The binder covers a mostly helical surface of an Lrp/AsnC family transcriptional regulator from Triticum aestivum. The surface is rich in lysine and arginine, with a patch of leucines and a few glutamates. All structures and outcomes here come from computation, not from experiment.

Target sequence: MFRKILLCVELLGEEKIAAKVKYLKSTLGWSDAEVGIALSKDPSVLRRSKNMLQRRSEFLLSELGLEPAYIAHRPAILTYSLECRPRPRYYVVKFLKENGLLAHSHSYYTALLRTEKVFMEKYICPHMEAAPQLAEDYAAAC

Starting binder, an 87-residue minibinder: SRRLHRRVYLFARLFKKALKTMPPDAPVERVLRDIERTGGGLSPGAIARADRAILSYLRRGRSRARTERARDAHDDFIELANDVFDP

A model of the two together, with the target as the first chain:
């Protein structure tokens, strides 16, 4: 972890690192403390492109309505393929909630962080008879 | 400068690892070999040529990328190359 941060500073220099921190704050809505928390957990955020970070911000903050602080404490969420994990799982959870098959209070983060096996067991398999298209759509997503 | 040379060298090592899973390209392979041999101590003209070869390769690969993962990886390296090679 510490070695990876030092590599980024060596590779980019302090000016580019400072500029990236400023970009993280403006794009993800993070405070200085939240940037510190996120970088302590996943320094590789410093090497992600502005385009990648912007796409993640638009989806996670604007579409899903997640709080910036929550993402700062779980920066691995920024690294998931939106097409293969957050978007398909968001669709599944939203579908289940809208059809009364999952409580509206159920945390999307719980579903997002499950392994594929557990996600299938908890969210897909119980509904295969009533909603077979859900399983097909989820399997086809990636 | 020595800082530039070191950054160019570190970039080349990082990018070479990524290239193991990407299409081969003779111009890129040549410039990476030169960077590694010299520890990044290339002339300004050679650095500019390396920058152009690497960015051209990345931009072509970006346009042909078929997955979000591939597009993200190309975007990451394009931005990194611009940050490293900008004198």
């Amino acid at each position: 972890m510490f070695r990876k941060i030092l590599l980024c500073v060596e590779l980019l220099g302090e000016e580019k690192i400072a500029a990236k921190v400023k970009y993280l704050k403006s794009t993800l809505g993070w405070s200085d403390a939240e940037v510190g928390i996120a970088l302590s957990k996943d320094p590789s955020v410093l090497r992600r492109s502005k385009n990648m970070l912007q796409r993640r911000s638009e989806f996670l903050l604007s579409e899903l309505g997640l709080e910036p602080a929550y993402i700062a404490h779980r920066p691995a969420i920024l690294t998931y393929s939106l097409e293969c994990r957050p978007r398909p799982r968001y669709y599944v959870v939203k579908f289940l909630k809208e059809n009364g098959l999952l409580a509206h209070s159920h945390s999307y983060y719980t579903a997002l962080l499950r392994t594929e096996k557990v996600f299938m067991e908890k969210y897909i398999c119980p509904h295969m008879e009533a909603a077979p298209q859900l399983a097909e759509d989820y399997a086809a997503a990636c | 400068s020595r800082r530039l040379h070191r950054r160019v060298y570190l970039f080349a090592r990082l990018f070479k690892k990524a290239l193991k899973t990407m299409p081969p390209d003779a111009p890129v392979e040549r410039v990476l070999r030169d960077i590694e041999r010299t520890g990044g101590g290339l002339s300004p003209g050679a650095i500019a040529r390396a920058d152009r070869a690497i960015l051209s390769y990345l931009r072509r690969g970006r346009s042909r990328a078929r997955t979000e993962r591939a597009r993200d990886a190309h975007d990451d390296f394009i931005e990194l190359a611009n940050d490293v090679f900008d004198p």

Each round makes substitutions in the binder and compares the result with the template, the best design up to that point.

## Round 1: R7M

Arg7, in the binder's first helix, rests against target Leu11 and Leu12. With R7M in place, predicted binding is far weaker than for the template, and no reliable pose emerges. Methionine might seem a natural partner for leucines, but arginine's charged tip may matter in a way the contacts do not show.

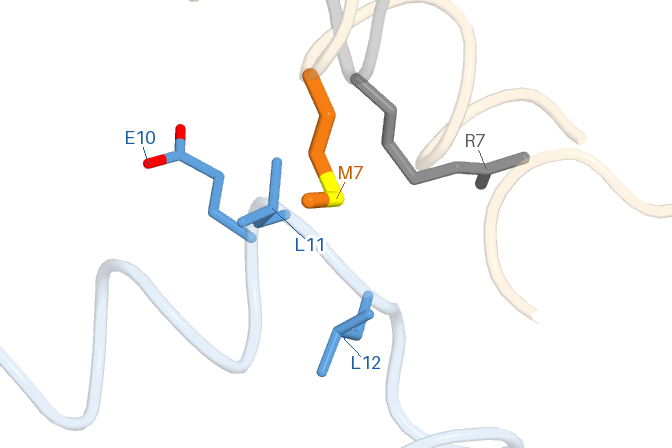
R7M overlaid on the template's pose near target Glu10, Leu11 and Leu12, with the old side chain gray, the new one orange and target residues blue. Here and below, any dashes link polar atoms that lie close in one sampled model; the discussion ignores those that don't recur across predictions.

## Round 2: E68R

Binder Glu68, in helix 4, forms a salt bridge with target Arg56 and hydrogen bonds with Ser81 and the backbone of Leu82 and Glu83, despite Glu83's like charge. Given E68R, predicted binding drops. Arginine pairs with target Glu83 but gives up the hydrogen bonds and sits against the positive Arg55, probably a poor trade. Binder Asp75 also loses its bridge to Arg55.

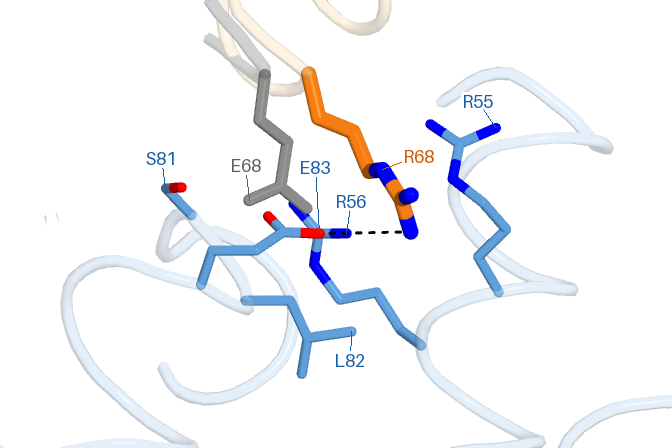
E68R with target Arg55, Arg56, Ser81, Leu82 and Glu83.

## Round 3: E79P

Consider E79P, in helix 4. Binder Glu79 pairs with target Lys20, touches Ser49 and Lys50, and hydrogen bonds to the Lys50 backbone. The substitution badly hurts predicted binding, leaving the binder's placement uncertain. Proline removes the carboxylate and tends to distort helices, and either could be responsible.

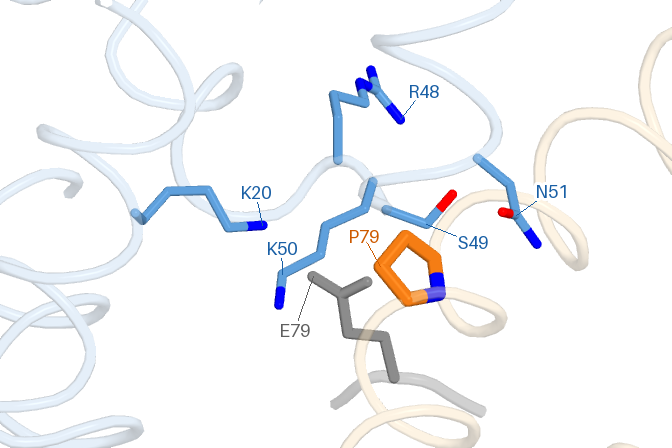
E79P overlaid on the template's pose near target Lys20, Ser49 and Lys50.

## Round 4: E68M

E68M replaces the binder glutamate that reaches target Arg56 and the Ser81 to Glu83 stretch. In the modelled complex, the variant binds far less favorably than the template and finds no dependable pose. Methionine is similar in length, so the likely problem is the loss of charge and hydrogen-bonding oxygens.

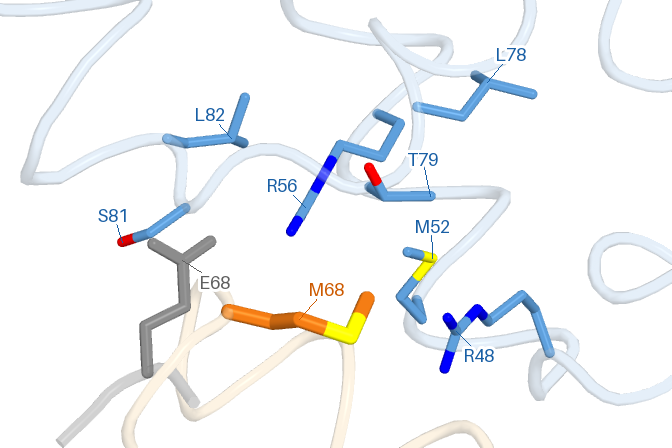
E68M overlaid on the template's pose near target Arg56, Ser81 and Leu82.

## Round 5: D83N

Binder Asp83, late in helix 4, lies against target Lys16 and forms a salt bridge with it. In the D83N variant, the predicted interaction is about the same, and the template stays. Asparagine loses the bridge but touches target Leu12 and Lys16, suggesting that a neutral group of the same shape can serve here.

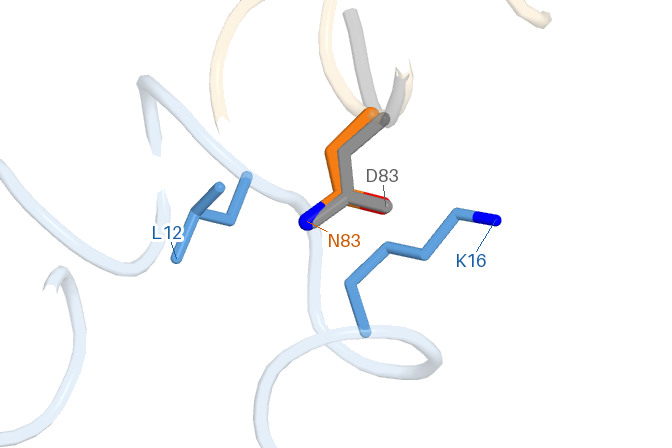
D83N with target Leu12 and Lys16.

## Round 6: E68D

E68D shortens the binder side chain that contacts target Arg56, Ser81, Leu82 and Glu83. With it in place, predicted binding is stronger, and this design becomes the template. Aspartate gives up the Arg56 bridge but keeps the hydrogen bonds and now nestles against Ser81. A shorter, less flexible acid probably fits this spot, where a target loop enters a helix, more neatly.

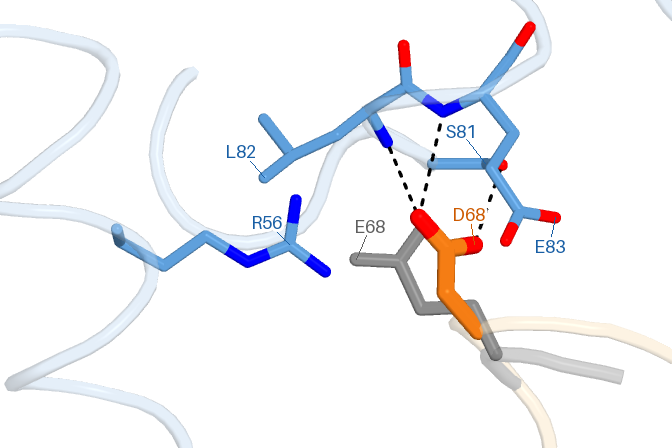
E68D with target Arg56, Ser81, Leu82 and Glu83.

## Round 7: E29R and A73Q

Binder Glu29, in helix 2, and Ala73, in helix 4, have no lasting contact with the target. Given E29R and A73Q together, predicted binding rises, and both join the template. Neither new residue makes a steady contact, and binder Asp83 loses its bridge to target Lys16. The contacts do not explain the gain, and neither substitution can be credited alone.

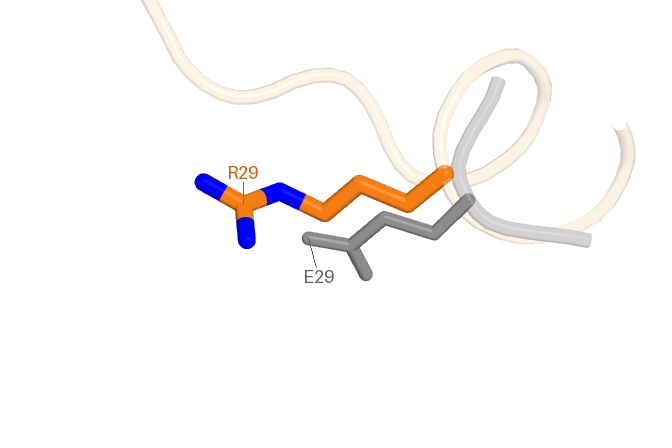
E29R, with no target residue near enough to draw.

## Round 8: R71D

Take R71D, which reverses the charge of a binder helix 4 residue paired with target Glu83. It sharply hurts predicted binding, and the pose becomes unreliable. The likely cause is that attraction turns to repulsion at a glutamate that already has binder Asp68 beside it.

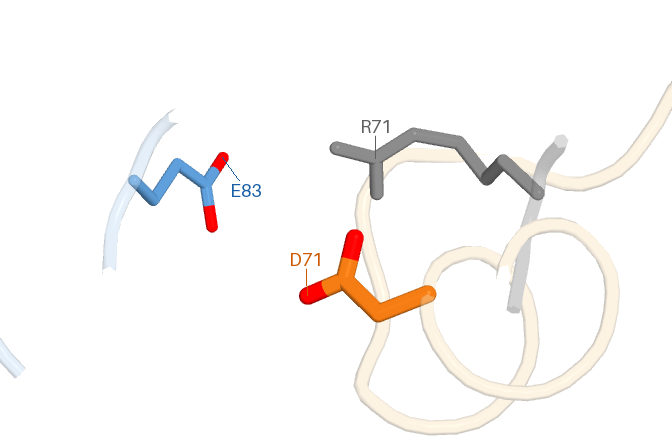
R71D overlaid on the template's pose near target Glu83.

## Round 9: R7M

R7M is now made in the current template, where binder Arg7 touches target Leu11. In the modelled complex, the variant binds far less favorably, again without a trustworthy pose. The same result in a second background suggests that arginine supplies more than a greasy contact.

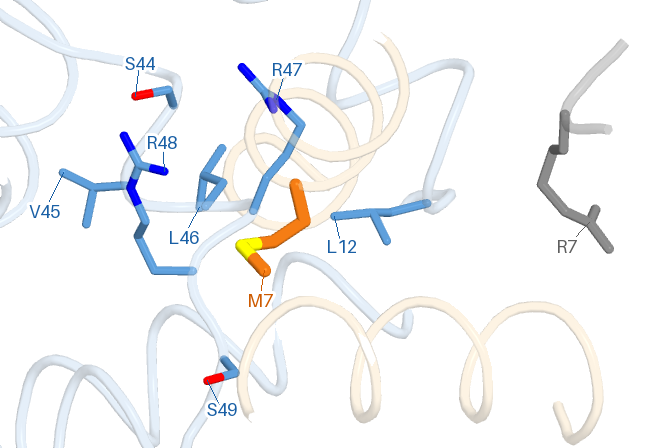
R7M overlaid on the template's pose near target Leu12, Arg47 and Arg48.

## Round 10: D75N and D83R

In binder helix 4, Asp75 pairs with target Arg55, while Asp83 touches Leu12 and Lys16. In the variant with D75N and D83R, the predicted interaction is greatly weakened and no clear pose remains. Neutralizing Arg55's partner and putting a bulky positive group beside Lys16 are both plausible causes, which this round cannot separate.

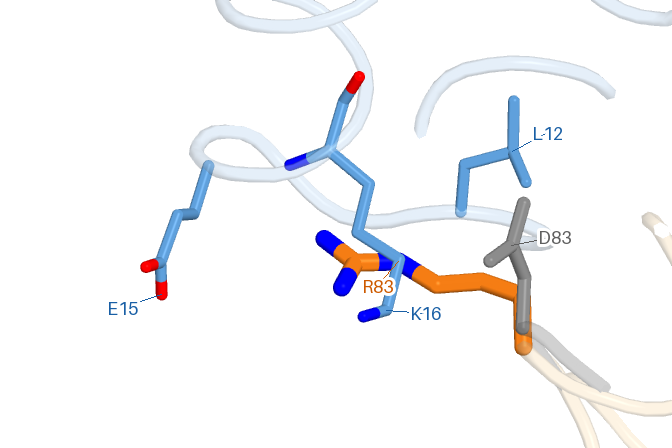
D83R overlaid on the template's pose near target Leu12, Glu15 and Lys16.

## Round 11: D72E

Binder Asp72, in helix 4, sits on target Met52 and forms salt bridges with Arg55 and Arg56. With D72E in place, predicted binding is far weaker. Glutamate keeps those contacts, but the binder shifts and its Asp68 loses hold of target Ser81. The extra carbon probably pushes the helix out of position, so even a conservative substitution can disturb a neighbor.

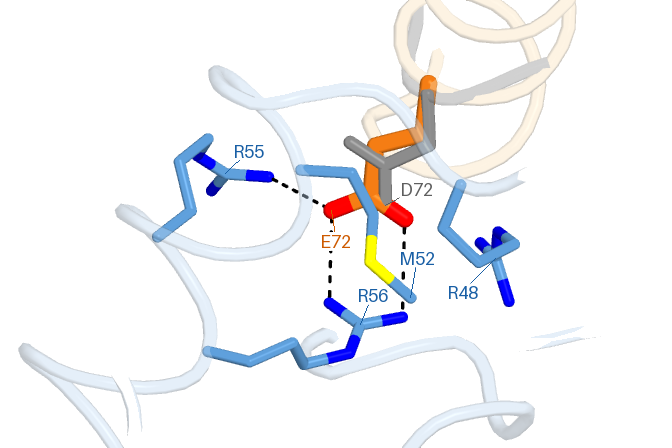
D72E with target Met52, Arg55 and Arg56.

## Round 12: D83E

Binder Asp83 touches target Leu12 and Lys16. Given D83E, predicted binding drops steeply. Glutamate still touches Leu12, but meets Lys16 only through a backbone hydrogen bond. Since asparagine is tolerated in round 5, length may matter more than charge here.

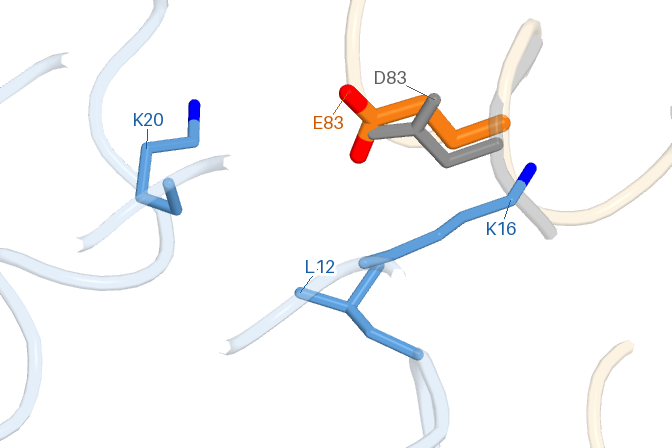
D83E with target Leu12, Lys16 and Lys20.

## Round 13: P27R

Consider P27R, at a binder helix 2 position with no steady target contact. It helps predicted binding and is carried into the template. The arginine makes no lasting contact either, but binder Asp83 regains its bridge to target Lys16. An indirect effect on the binder's shape is possible, though the contacts leave the cause open.

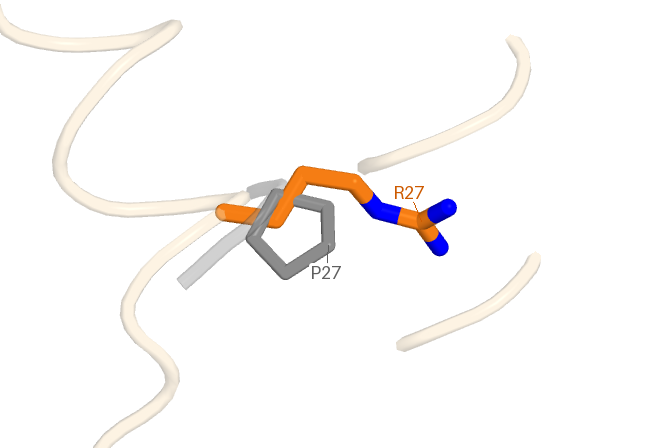
P27R, with no target residue near enough to draw.

## Round 14: F11I

Binder Phe11, in helix 1, only grazes target Leu11. In the modelled complex, the F11I variant binds far less favorably. Isoleucine grazes the same leucine, but binder Leu14 loses contact with target Arg47. The aromatic ring may help hold helix 1 in position, a role that its slight target contact would not reveal.

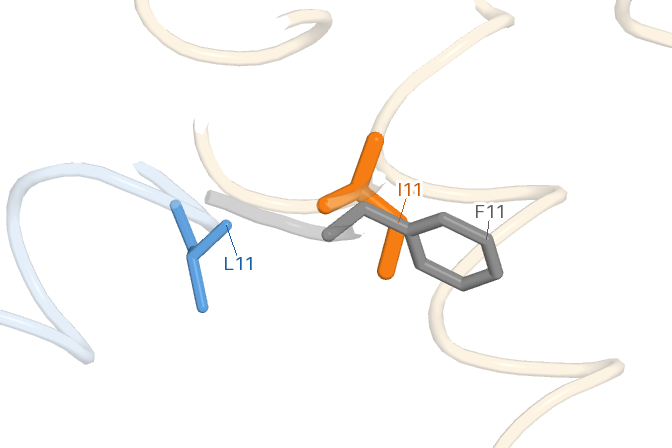
F11I with target Leu11.

## Round 15: D76S

Binder Asp76, in helix 4, engages a target loop, pairing with Arg48 and hydrogen bonding to the side chain and backbone of Ser49. In the D76S variant, the predicted interaction is greatly weakened. Serine merely brushes target Arg47, Arg48 and Ser49, and binder Asp75 loses contact with target Asn51. A small hydroxyl apparently cannot replace a carboxylate that supplies both charge and hydrogen bonds.

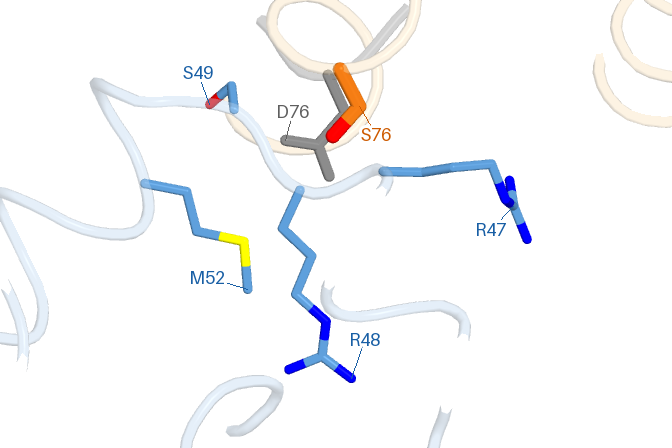
D76S with target Arg47, Arg48 and Ser49.

## Round 16: L10Q and E79A

Binder Leu10, in helix 1, lies against target Leu7, Glu10 and Leu11, while binder Glu79 contacts target Lys20, Ser49 and Lys50. With L10Q and E79A in place, predicted binding is far weaker and the pose is unresolved. One substitution makes a hydrophobic contact polar and the other removes a carboxylate, so either or both could explain the loss.

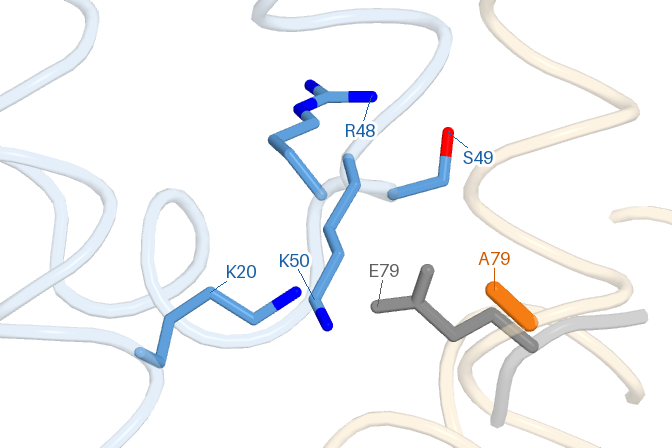
E79A overlaid on the template's pose near target Lys20, Ser49 and Lys50.

## Round 17: E79K and D83V

Binder Glu79 and Asp83 pair with target Lys20 and Lys16, respectively. Given E79K and D83V, predicted binding falls sharply, with no convincing pose. Lysine probably repels the target's nearby lysines, and valine cannot pair with Lys16, but their separate effects are unknown.

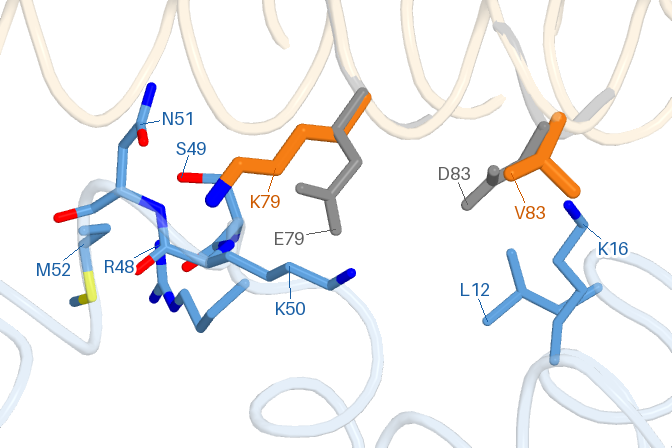
E79K and D83V overlaid on the template's pose near target Leu12, Lys16, Ser49 and Lys50.

## Round 18: D68S

Take D68S, where binder Asp68 hydrogen bonds to target Ser81 and the backbone of Leu82 and Glu83. It hurts predicted binding. Serine hydrogen bonds to the same residues but sits less snugly against them. Hydrogen bonding alone seems insufficient, and aspartate's shape and charge probably contribute too.

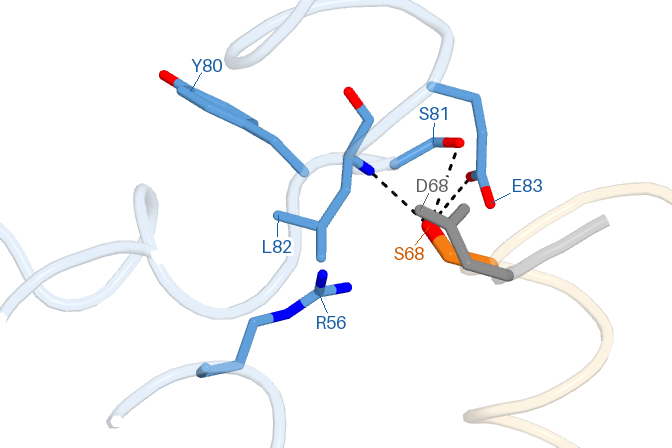
D68S with target Ser81, Leu82 and Glu83.

## Round 19: R3D and D76Q

Binder Arg3, in helix 1, has no steady target contact, while binder Asp76 grips target Arg48 and Ser49. In the modelled complex, the variant with R3D and D76Q binds far less favorably and has no reliable pose. Losing the Asp76 carboxylate is the likelier cause, given round 15, but R3D may contribute.

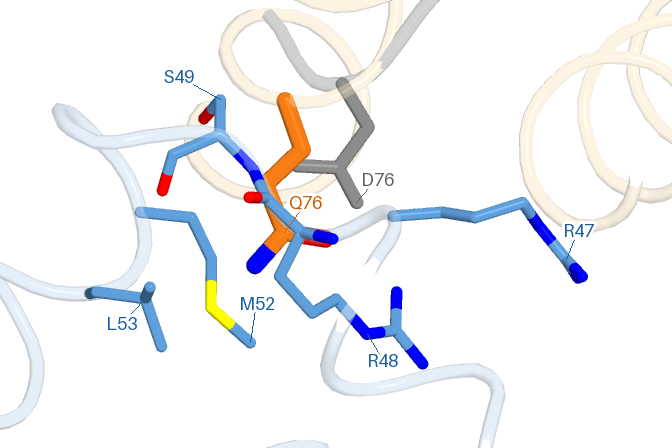
D76Q overlaid on the template's pose near target Arg47, Arg48 and Ser49.

## The final design

The best design is the template from round 13, carrying P27R, E29R, E68D and A73Q. It is predicted to bind far better than the starting binder, with a confidently modelled interface.

Final sequence: SRRLHRRVYLFARLFKKALKTMPPDARVRRVLRDIERTGGGLSPGAIARADRAILSYLRRGRSRARTDRARDQHDDFIELANDVFDP

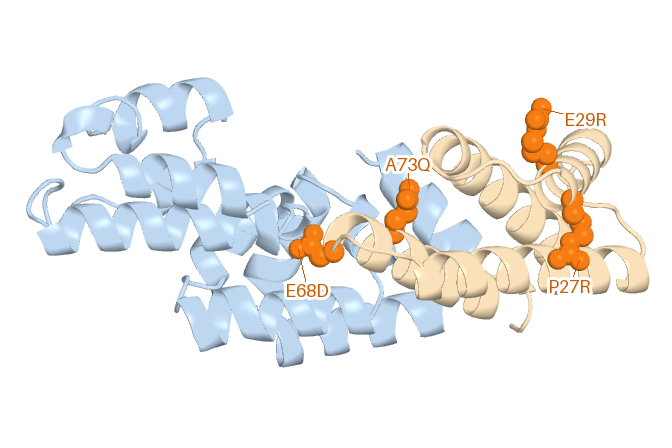
The final complex, with the target pale blue, the binder pale orange and side chains that differ from the start as orange spheres.

## What this target wants

The predictions favor an acidic face on binder helix 4, with side-chain length matched to each site. They favor aspartate at 68 for the target's Ser81 to Glu83 stretch, at 72 for Arg55 and Arg56, and at 76 for Arg48 and Ser49. Binder Glu79 meets target Lys20 and binder Asp75 meets Arg55, although these two are never cleanly tested for charge alone. Binder position 83 takes aspartate or, in the one background tried, asparagine. The exception to the acidic pattern is binder Arg71, which pairs with target Glu83.

Binder Arg7, Leu10, Leu80 and Val84 cover the target's leucine patch, and the predictions favor keeping Arg7 and the nearby Phe11. Binder Arg6 pairs with target Glu10 but, like Leu80 and Val84, is untested. Away from the interface, Arg27 and the combination of Arg29 and Gln73 are favored for unclear reasons.

The predictions argue against lengthening the acids at binder positions 72 and 83, removing the carboxylate at 68 or 76, reversing the charge at 71, and placing proline at 79.